Student: How does a nanobody grip a surface where greasy side chains lie among charged ones, so that covering the first risks stripping water from the second? The target is Gar1, an archaeal component of the H/ACA RNA-protein complex.

The target sequence is: MNSHKRIRLLGAIQEIAFDGKYVVRATFAPNIGMSVLDNRKRVIGRVKRVFGPVNTPFVSIEPVDNYRLPDVVGKQVYVEGVDEHAKTKRRNG

The starting nanobody is: EVQLVESGGGLVQPGGSLRLSCAASGRTSSILFMGWFRQAPGQEREFVALIFWRRGSTDYSDSAKGRFTISRDNAKNTVYLQMNSLKPEDTGVYFCAAFDISKGSKDYWGQGTQVTVSS

The two are predicted to dock like this:
């Protein structure tokens, strides 16, 4: 059974915004609402918004209520169930 | 609304240095980070460097690491890109950008400043 492709590296958390969301410079544009995992496959949040240039998307992540790590900046995060068909509806203003 | 004005571009020989500036004005209180992007003729705009406004943490493209340094002056709402060891492939228009993650906000871009690295 070959199902390992359901988890894909999104990028490293760059910053915690004023509203508590995590910001990631991503290698691809995920769908809004996808689960975001840490390196231990714990769900740490969900994709809230995708913004920035098409070839350098930035992703804001709404953390789950009970996930509050003080050293989260720099940690790699992953999305679960990525479908490569969901691409590129983003535009820069 | 945020306005961005770049300056500091020019012609420089390979191995030389330039310092770009980007002054932000307007409603800057909700800016999360600012960055530099560049575009050579016939190519897509590519990421160069970014800096988060509050913490000052930075990130760089692979081509910029070790040669370019992004910094800021919060009192002036200005971001700088120090470019050292310039190469002909660094030639292009350098755009300053500001990103706001507030609901309903948009990305802001300057008009660009030309950097030409040529003997």
């Amino acid at each position: 059974m070959n199902s390992h492709k359901r988890i894909r590296l999104l990028g490293a958390i760059q910053e915690i915004a004023f509203d508590g969301k995590y910001v990631v410079r991503a290698t691809f544009a995920p769908n809004i609402g996808m689960s975001v995992l840490d390196n231990r496959k714990r769900v740490i949040g969900r994709v809230k918004r995708v913004f920035g240039p098409v070839n350098t998307p930035f992703v804001s992540i709404e953390p789950v209520d009970n996930y509050r790590l003080p050293d989260v900046v720099g940690k790699q995060v992953y999305v679960e169930g990525v479908d490569e068909h969901a691409k590129t509806k983003r535009r820069n203003g | 609304e945020v306005q961005l004005v770049e300056s500091g571009g020019g012609l420089v020989q390979p191995g030389g240095s330039l310092r770009l500036s980007c002054a932000a004005s307007g409603r800057t209180s909700s800016i999360l980070f600012m960055g530099w992007f560049r575009q050579a003729p016939g190519q897509e705009r590519e990421f160069v460097a970014l800096i988060f406004w509050r913490r000052g943490s930075t990130d760089y493209s692979d081509s910029a690491k070790g040669r370019f340094t992004i910094s800021r002056d919060n009192a002036k709402n200005t971001v700088y890109l120090q470019m050292n060891s310039l190469k002909p492939e660094d030639t292009g228009v350098y755009f300053c950008a500001a990103f706001d993650i507030s609901k309903g906000s948009k990305d802001y871009w300057g008009q660009g400043t030309q950097v030409t690295v040529s003997s």

Tutor: It has to balance nonpolar contact against the needs of the polar groups it buries. All the structures and binding outcomes we discuss are computed, not measured. Each round mutates the best nanobody so far, which we call the template.

Student: Will the target be bound less tightly after S57R, in CDR2?

Tutor: No, more tightly, by prediction. The binder's Ser57 hydrogen-bonds to target Glu15. Arginine makes that a salt bridge and also reaches target Val73, so both its charge and its length plausibly help. S57R enters the template.

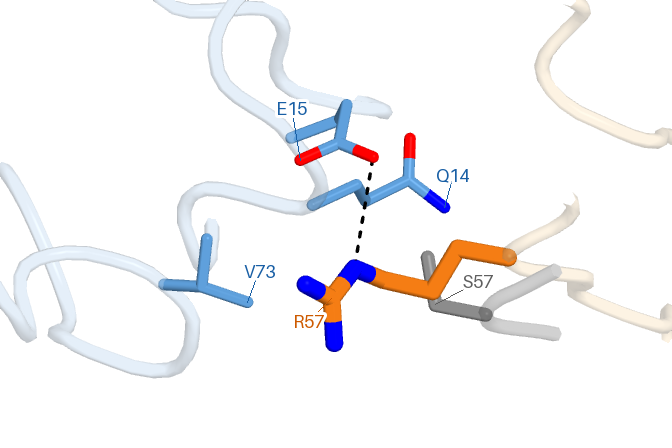
S57R beside target Gln14, Glu15 and Val73, with the old side chain gray, the new one orange and target residues blue. In every panel, a dashed line is a polar contact in that particular model; only those that persist from model to model count as bonds in the text.

Student: Would ordering L32D, in CDR1, give me a better binder than I have now?

Tutor: Yes, a better binder is predicted. Leucine rests against target Ala17 and Val23. Aspartate gives up Val23 but hydrogen-bonds to the backbone of target Phe18, which may anchor the loop more precisely. The binder's Arg57 loses its salt bridge, yet the trade looks favorable, and L32D is kept.

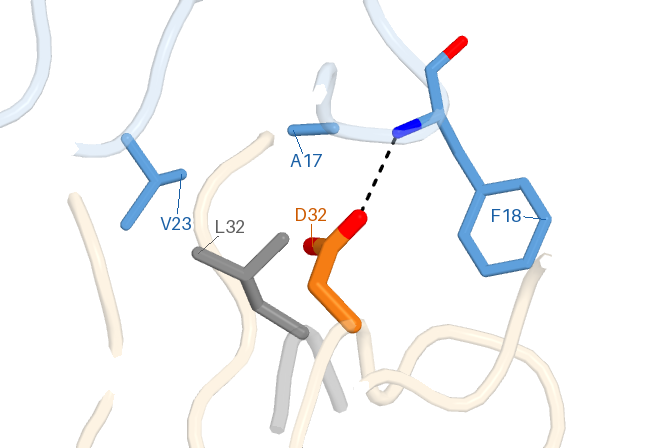
L32D with target Ala17, Phe18 and Val23.

Student: Does R55M, in CDR2, cost us anything in binding?

Tutor: Yes, predicted binding is lost. Methionine still touches target Glu15 but cannot replace arginine's salt bridge to it. The binder's Arg57 picks up that pairing, apparently without making up the loss, and its Asp107 loses a bridge to target Arg49. We keep Arg55.

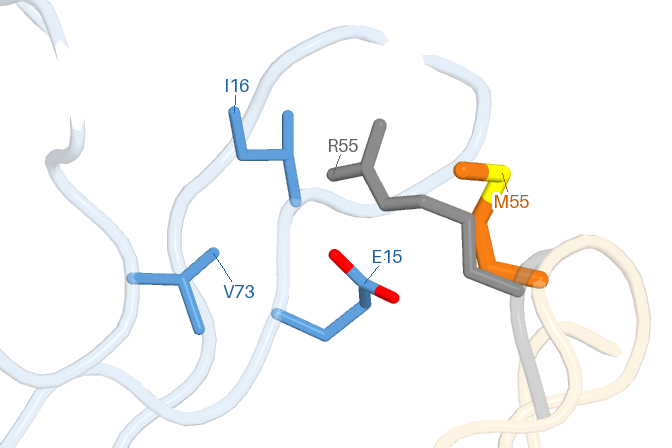
R55M near target Glu15, Ile16 and Val73.

Student: Will the target be held less tightly with S30D in CDR1, plus K103G and D107E in CDR3?

Tutor: No, about equally tightly in the model, so the template stands. Binder positions 30 and 103 make no lasting contact before or after. Position 107 exchanges its salt bridge with target Arg49 for a hydrogen bond to the backbone of target Gly52, possibly an even trade.

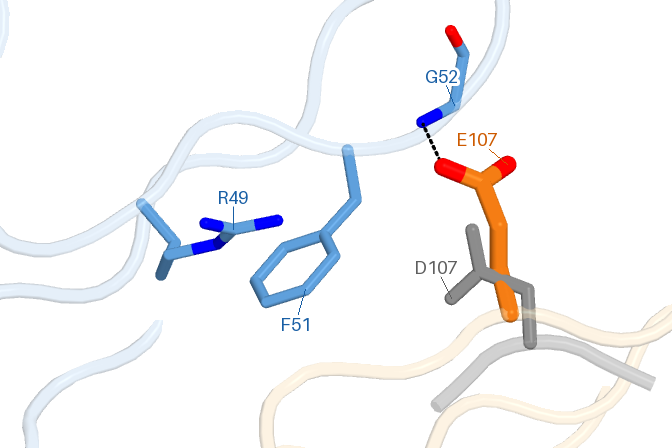
D107E with target Arg49, Phe51 and Gly52.

Student: Would R55P be a better binder to order?

Tutor: No, it is predicted to be worse and is dropped. Like methionine, proline touches target Glu15 without pairing with its charge, and the binder's Arg57 again steps in. Two very different neutral replacements fall short, which suggests that the positive charge at 55 matters.

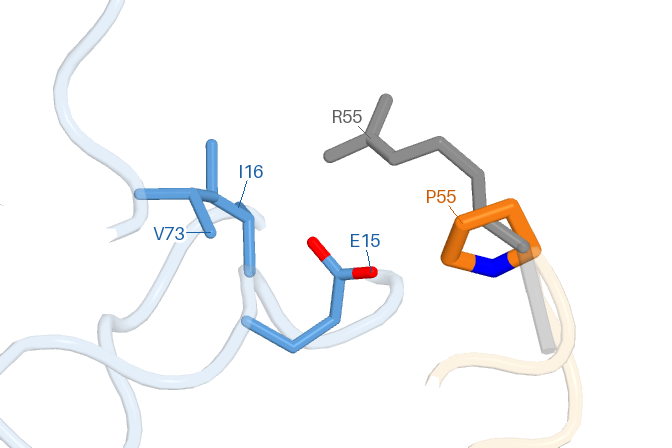
R55P near target Glu15, Ile16 and Val73.

Student: Is there a cost to D59L in CDR2, together with I101T and S105M in CDR3?

Tutor: Yes, computed binding drops. In the binder, Leu59 loses aspartate's salt bridge to target Arg25 and hydrogen bond to target Gln14. Ile101 spans target Ala17, Lys21, Val23 and Phe51, whereas the smaller threonine reaches only Phe51. Met105 loses a backbone hydrogen bond with target Arg49. Any of these could be responsible, and none is kept.

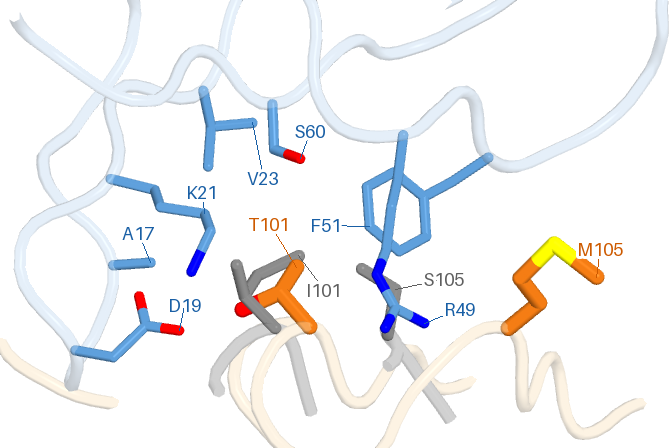
I101T and S105M among target Ala17, Lys21, Val23, Arg49 and Phe51.

Student: Will binding be looser after D32L in CDR1, with I101L and G104D in CDR3?

Tutor: Yes, looser by prediction, so the template stays. Restoring the binder's Leu32 removes the hydrogen bond to the target's Phe18 backbone. Leu101, branched differently from isoleucine, leaves its old partners and leans on Phe18, while Asp104 finds no stable partner. The changes at 32 and 101 are both suspects.

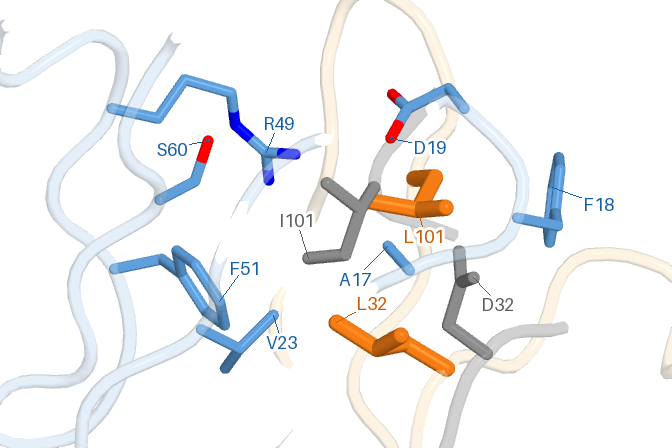
I101L and D32L with target Ala17, Phe18, Val23 and Phe51.

Student: Would ordering S102T, in CDR3, improve on what I have?

Tutor: No, the model expects a worse binder, and Ser102 stays. Either residue touches target Asp19, so the local contact doesn't explain it. Elsewhere, the binder's Ile101 leaves target Lys21 and its Asp107 loses the bridge to target Arg49, although Arg57 regains its own. The extra methyl may shift the loop.

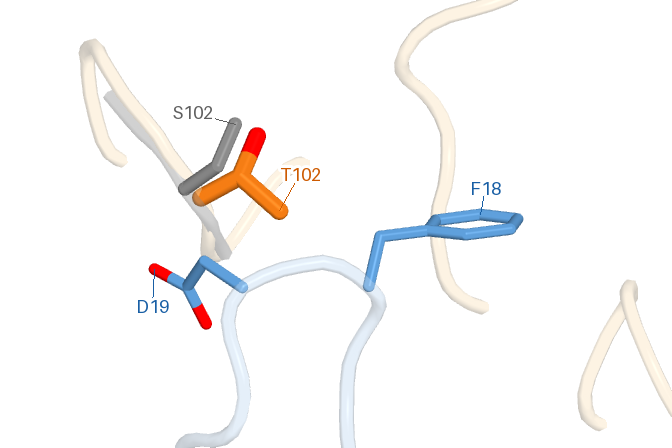
S102T beside target Phe18 and Asp19.

Student: Does I31W, in CDR1, cost us any binding?

Tutor: No cost; predicted binding holds. Isoleucine and tryptophan both merely graze target Phe18, so the large ring seems to find nothing more to cover. The binder's Phe47 loses contact with target Thr56 without evident penalty. The template is unchanged.

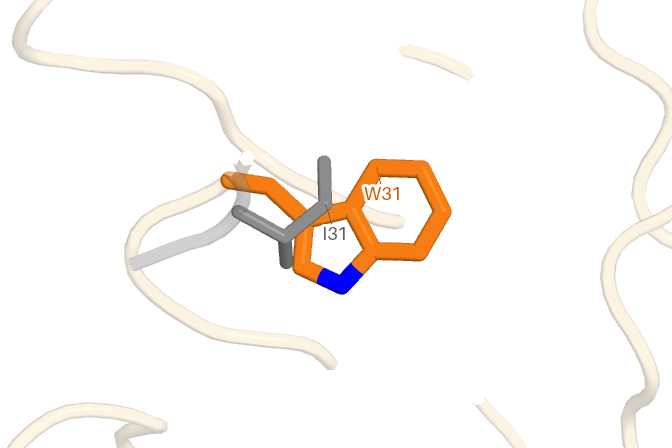
I31W, with no target residue close enough to be drawn.

Student: Will the target be bound less tightly after G104T, in CDR3?

Tutor: No, the modelled grip is about the same. Glycine has no steady partner, and threonine only brushes target Arg49. There appears to be room for a side chain here, but this one adds little and is not adopted.

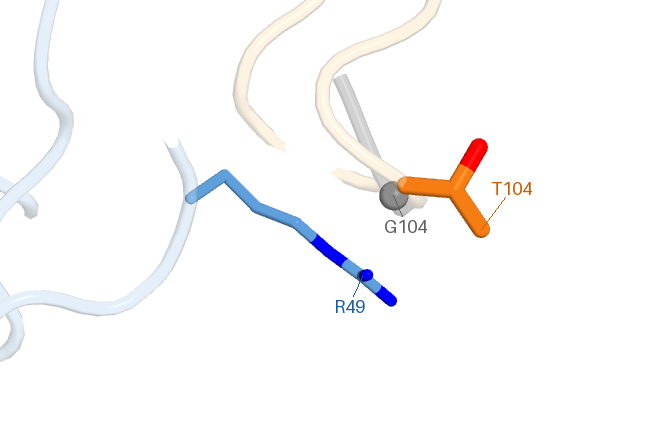
G104T near target Arg49.

Student: Would I get a better binder by ordering F33W, F52N and S105M, one in each CDR?

Tutor: No, a far worse one by prediction. The model cannot place this nanobody reliably, so there are no new contacts to read. In the template, which we keep, Phe33 lies against target Val23, Phe51 and Phe58, and Phe52 against target Gln14, Glu15 and Val23. Changing both rings may disrupt the nonpolar core, though S105M could contribute too.

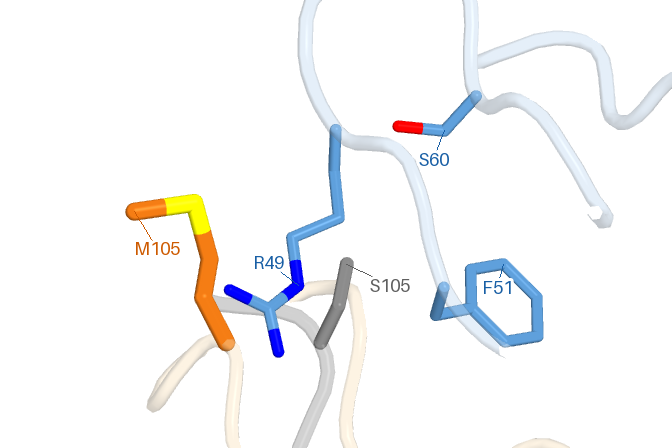
S105M with target Arg49, Phe51 and Ser60.

Student: Do we lose anything with D32L in CDR1, plus G104D and S105V in CDR3?

Tutor: Yes, computed binding weakens, and the set is discarded. The binder's Leu32 again lacks the bond to target Phe18. Val105 touches target Arg49 without serine's backbone hydrogen bond, and Asp104 hardly reaches that arginine. The binder's Ile101 also slips from target Lys21 and Phe51 toward Phe18.

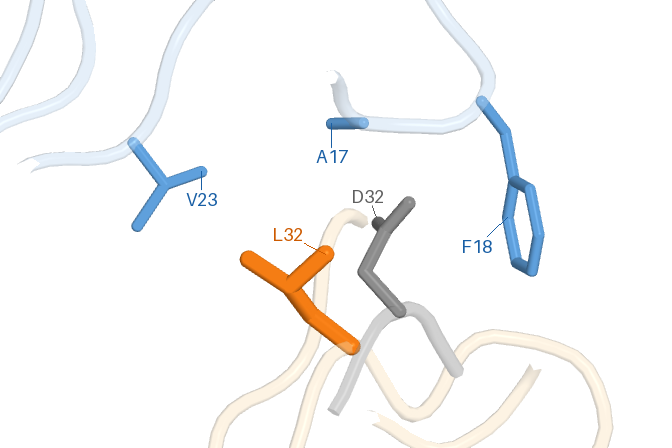
D32L with target Ala17, Phe18 and Val23.

Student: Will the target be bound less tightly after G104D, S105V and D107E, all in CDR3?

Tutor: No, more tightly in the prediction, and all three join the template. The binder's Asp104 now forms a salt bridge with target Arg49, Val105 nestles against target Arg49 and Phe51, and Glu107 bonds to the target's Gly52 backbone. The job of pairing with Arg49 thus passes from 107 to 104. Each mutation has appeared in a set that brought no gain, so their benefit seems to depend on context, perhaps including the retained Asp32.

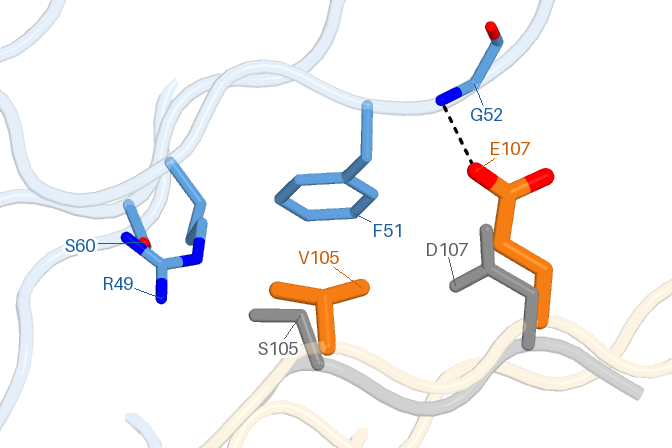
S105V and D107E with target Arg49, Phe51, Gly52 and Ser60.

Student: Would ordering F52R, in CDR2, give me a better binder?

Tutor: No, a far worse one is expected, so Phe52 stays. Arginine gains a salt bridge to target Glu15 but abandons the ring's contacts with target Gln14 and Val23. The binder's Arg55 loses its own bridge, and its Asp59 loses the bond to Gln14. The new charge apparently just displaces an existing pair while sacrificing nonpolar contact.

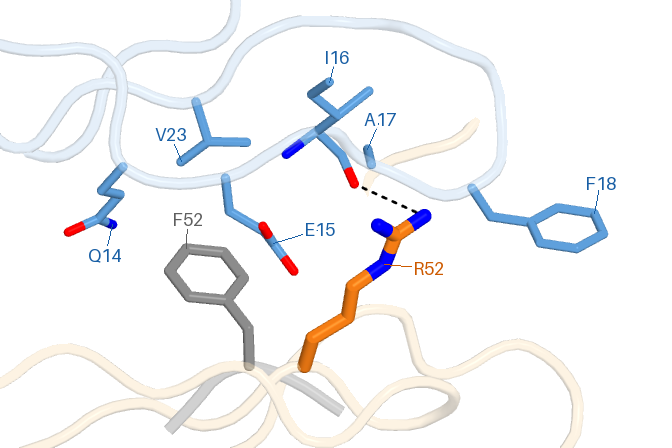
F52R among target Gln14, Glu15, Ile16, Ala17, Phe18 and Val23.

Student: Do L50H and F52N in CDR2, with V105M in CDR3, cost us anything?

Tutor: Yes, a great deal of predicted binding, and none is kept. The binder's His50 turns from target Phe58 to Gln14, and Asn52 hydrogen-bonds to target Glu15 but no longer reaches Val23. Met105 keeps valine's partners, while the binder's Arg55 and Asp104 lose their salt bridges. Putting polar groups over a greasy patch is a likely cause, though no mutation is isolated.

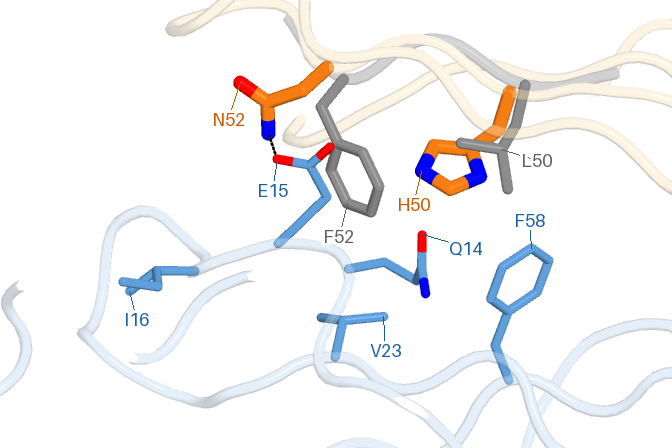
F52N and L50H with target Gln14, Glu15, Val23 and Phe58.

Student: Will S102N, in CDR3, loosen the hold on the target?

Tutor: No, the computed hold is about equal. In this template, serine only skims target Asp19, and asparagine does the same. Neither looks important to the interface, and Ser102 remains.

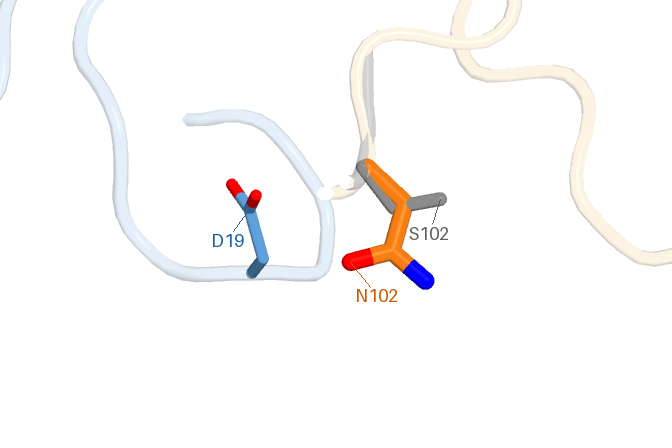
S102N beside target Asp19.

Student: Would R57K, in CDR2, be a better one to order?

Tutor: No, it is modelled as an equivalent binder. Lysine loses arginine's hydrogen bond to the target's Gln14 backbone, but still lies against Gln14 and Val73. Either long, positive side chain seems to serve, and we keep Arg57.

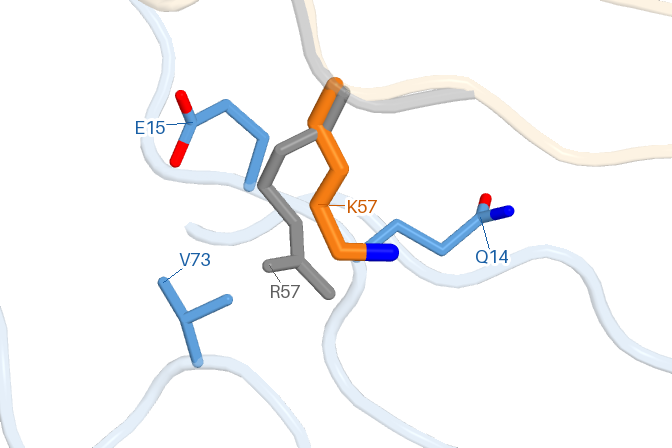
R57K with target Gln14, Glu15 and Val73.

Student: Does L50M, in CDR2, carry a cost?

Tutor: No cost; binding holds in the model. Methionine covers target Phe58 as leucine does, and the binder's Phe99 now touches that ring too. This fits a position that needs nonpolar bulk more than one exact shape. Leu50 stays.

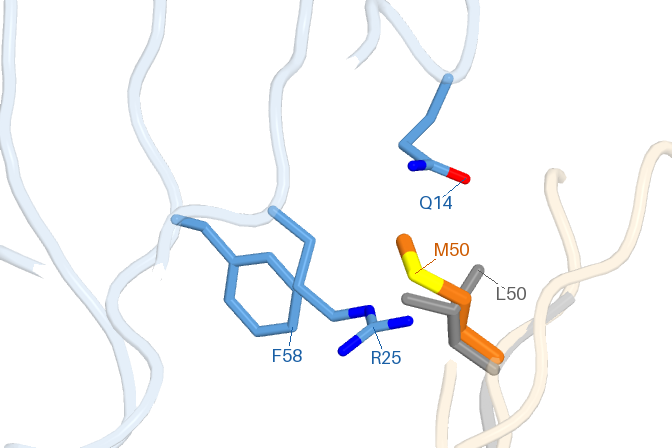
L50M near target Gln14, Arg25 and Phe58.

Student: Will the target be bound less tightly after L50N in CDR2, with I101Q and E107Y in CDR3?

Tutor: Yes, far less tightly by prediction. The binder's Asn50 still touches target Phe58 and bonds to target Gln14. Gln101 trades the target's Ala17, Val23 and Phe51 for a hydrogen bond to its Ser60. Tyr107 rests on target Phe51 and Gly52 without the backbone bond, and the binder's Asp104 loses its bridge. The new hydrogen bonds probably cannot repay these combined losses, and the template stands.

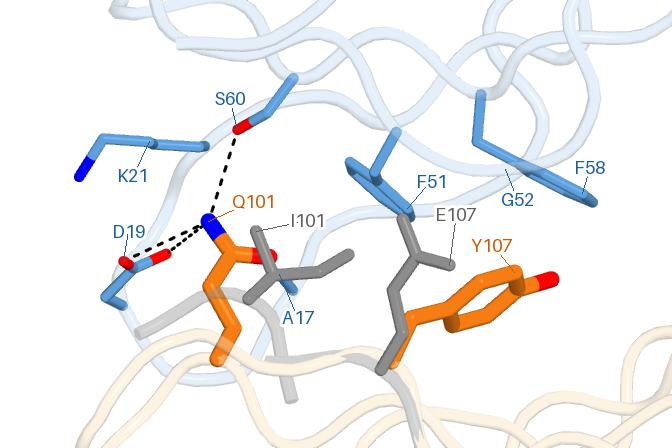
I101Q and E107Y among target Ala17, Phe51, Gly52, Phe58 and Ser60.

Student: Which design is best overall?

Tutor: The one carrying L32D, S57R, G104D, S105V and D107E. It is predicted to bind far better than the start, with a confidently modelled interface.

Its sequence is: EVQLVESGGGLVQPGGSLRLSCAASGRTSSIDFMGWFRQAPGQEREFVALIFWRRGRTDYSDSAKGRFTISRDNAKNTVYLQMNSLKPEDTGVYFCAAFDISKDVKEYWGQGTQVTVSS

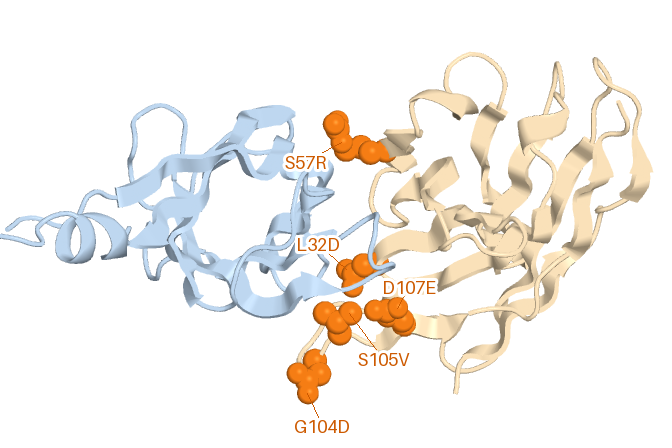
The final complex, with the target pale blue, the binder pale orange and side chains that differ from the start as orange spheres.

Student: So what does this target want from a binder?

Tutor: The predictions favor a nonpolar center over target Ala17, Val23, Phe51 and Phe58. The binder supplies it with aromatic rings at 33, 52 and 99, isoleucine at 101, and leucine or methionine at 50. The evidence is clearest for Phe52, which is mutated alone, while Phe99 and the framework's Phe37, Phe47 and Trp109 make contact but are untested.

Around that center, they favor polar binder residues with definite partners: Asp32 for the target's Phe18 backbone, Arg55 for its Glu15, Asp59 for its Arg25, and arginine or lysine at 57 beside its Gln14 and Val73. The binder's Asp104, Val105 and Glu107 are favored as a set along target Arg49, Phe51 and Gly52.

They argue against removing the charge at binder position 55, placing threonine at 102, or making the center polar, even when that offers a new hydrogen bond or salt bridge.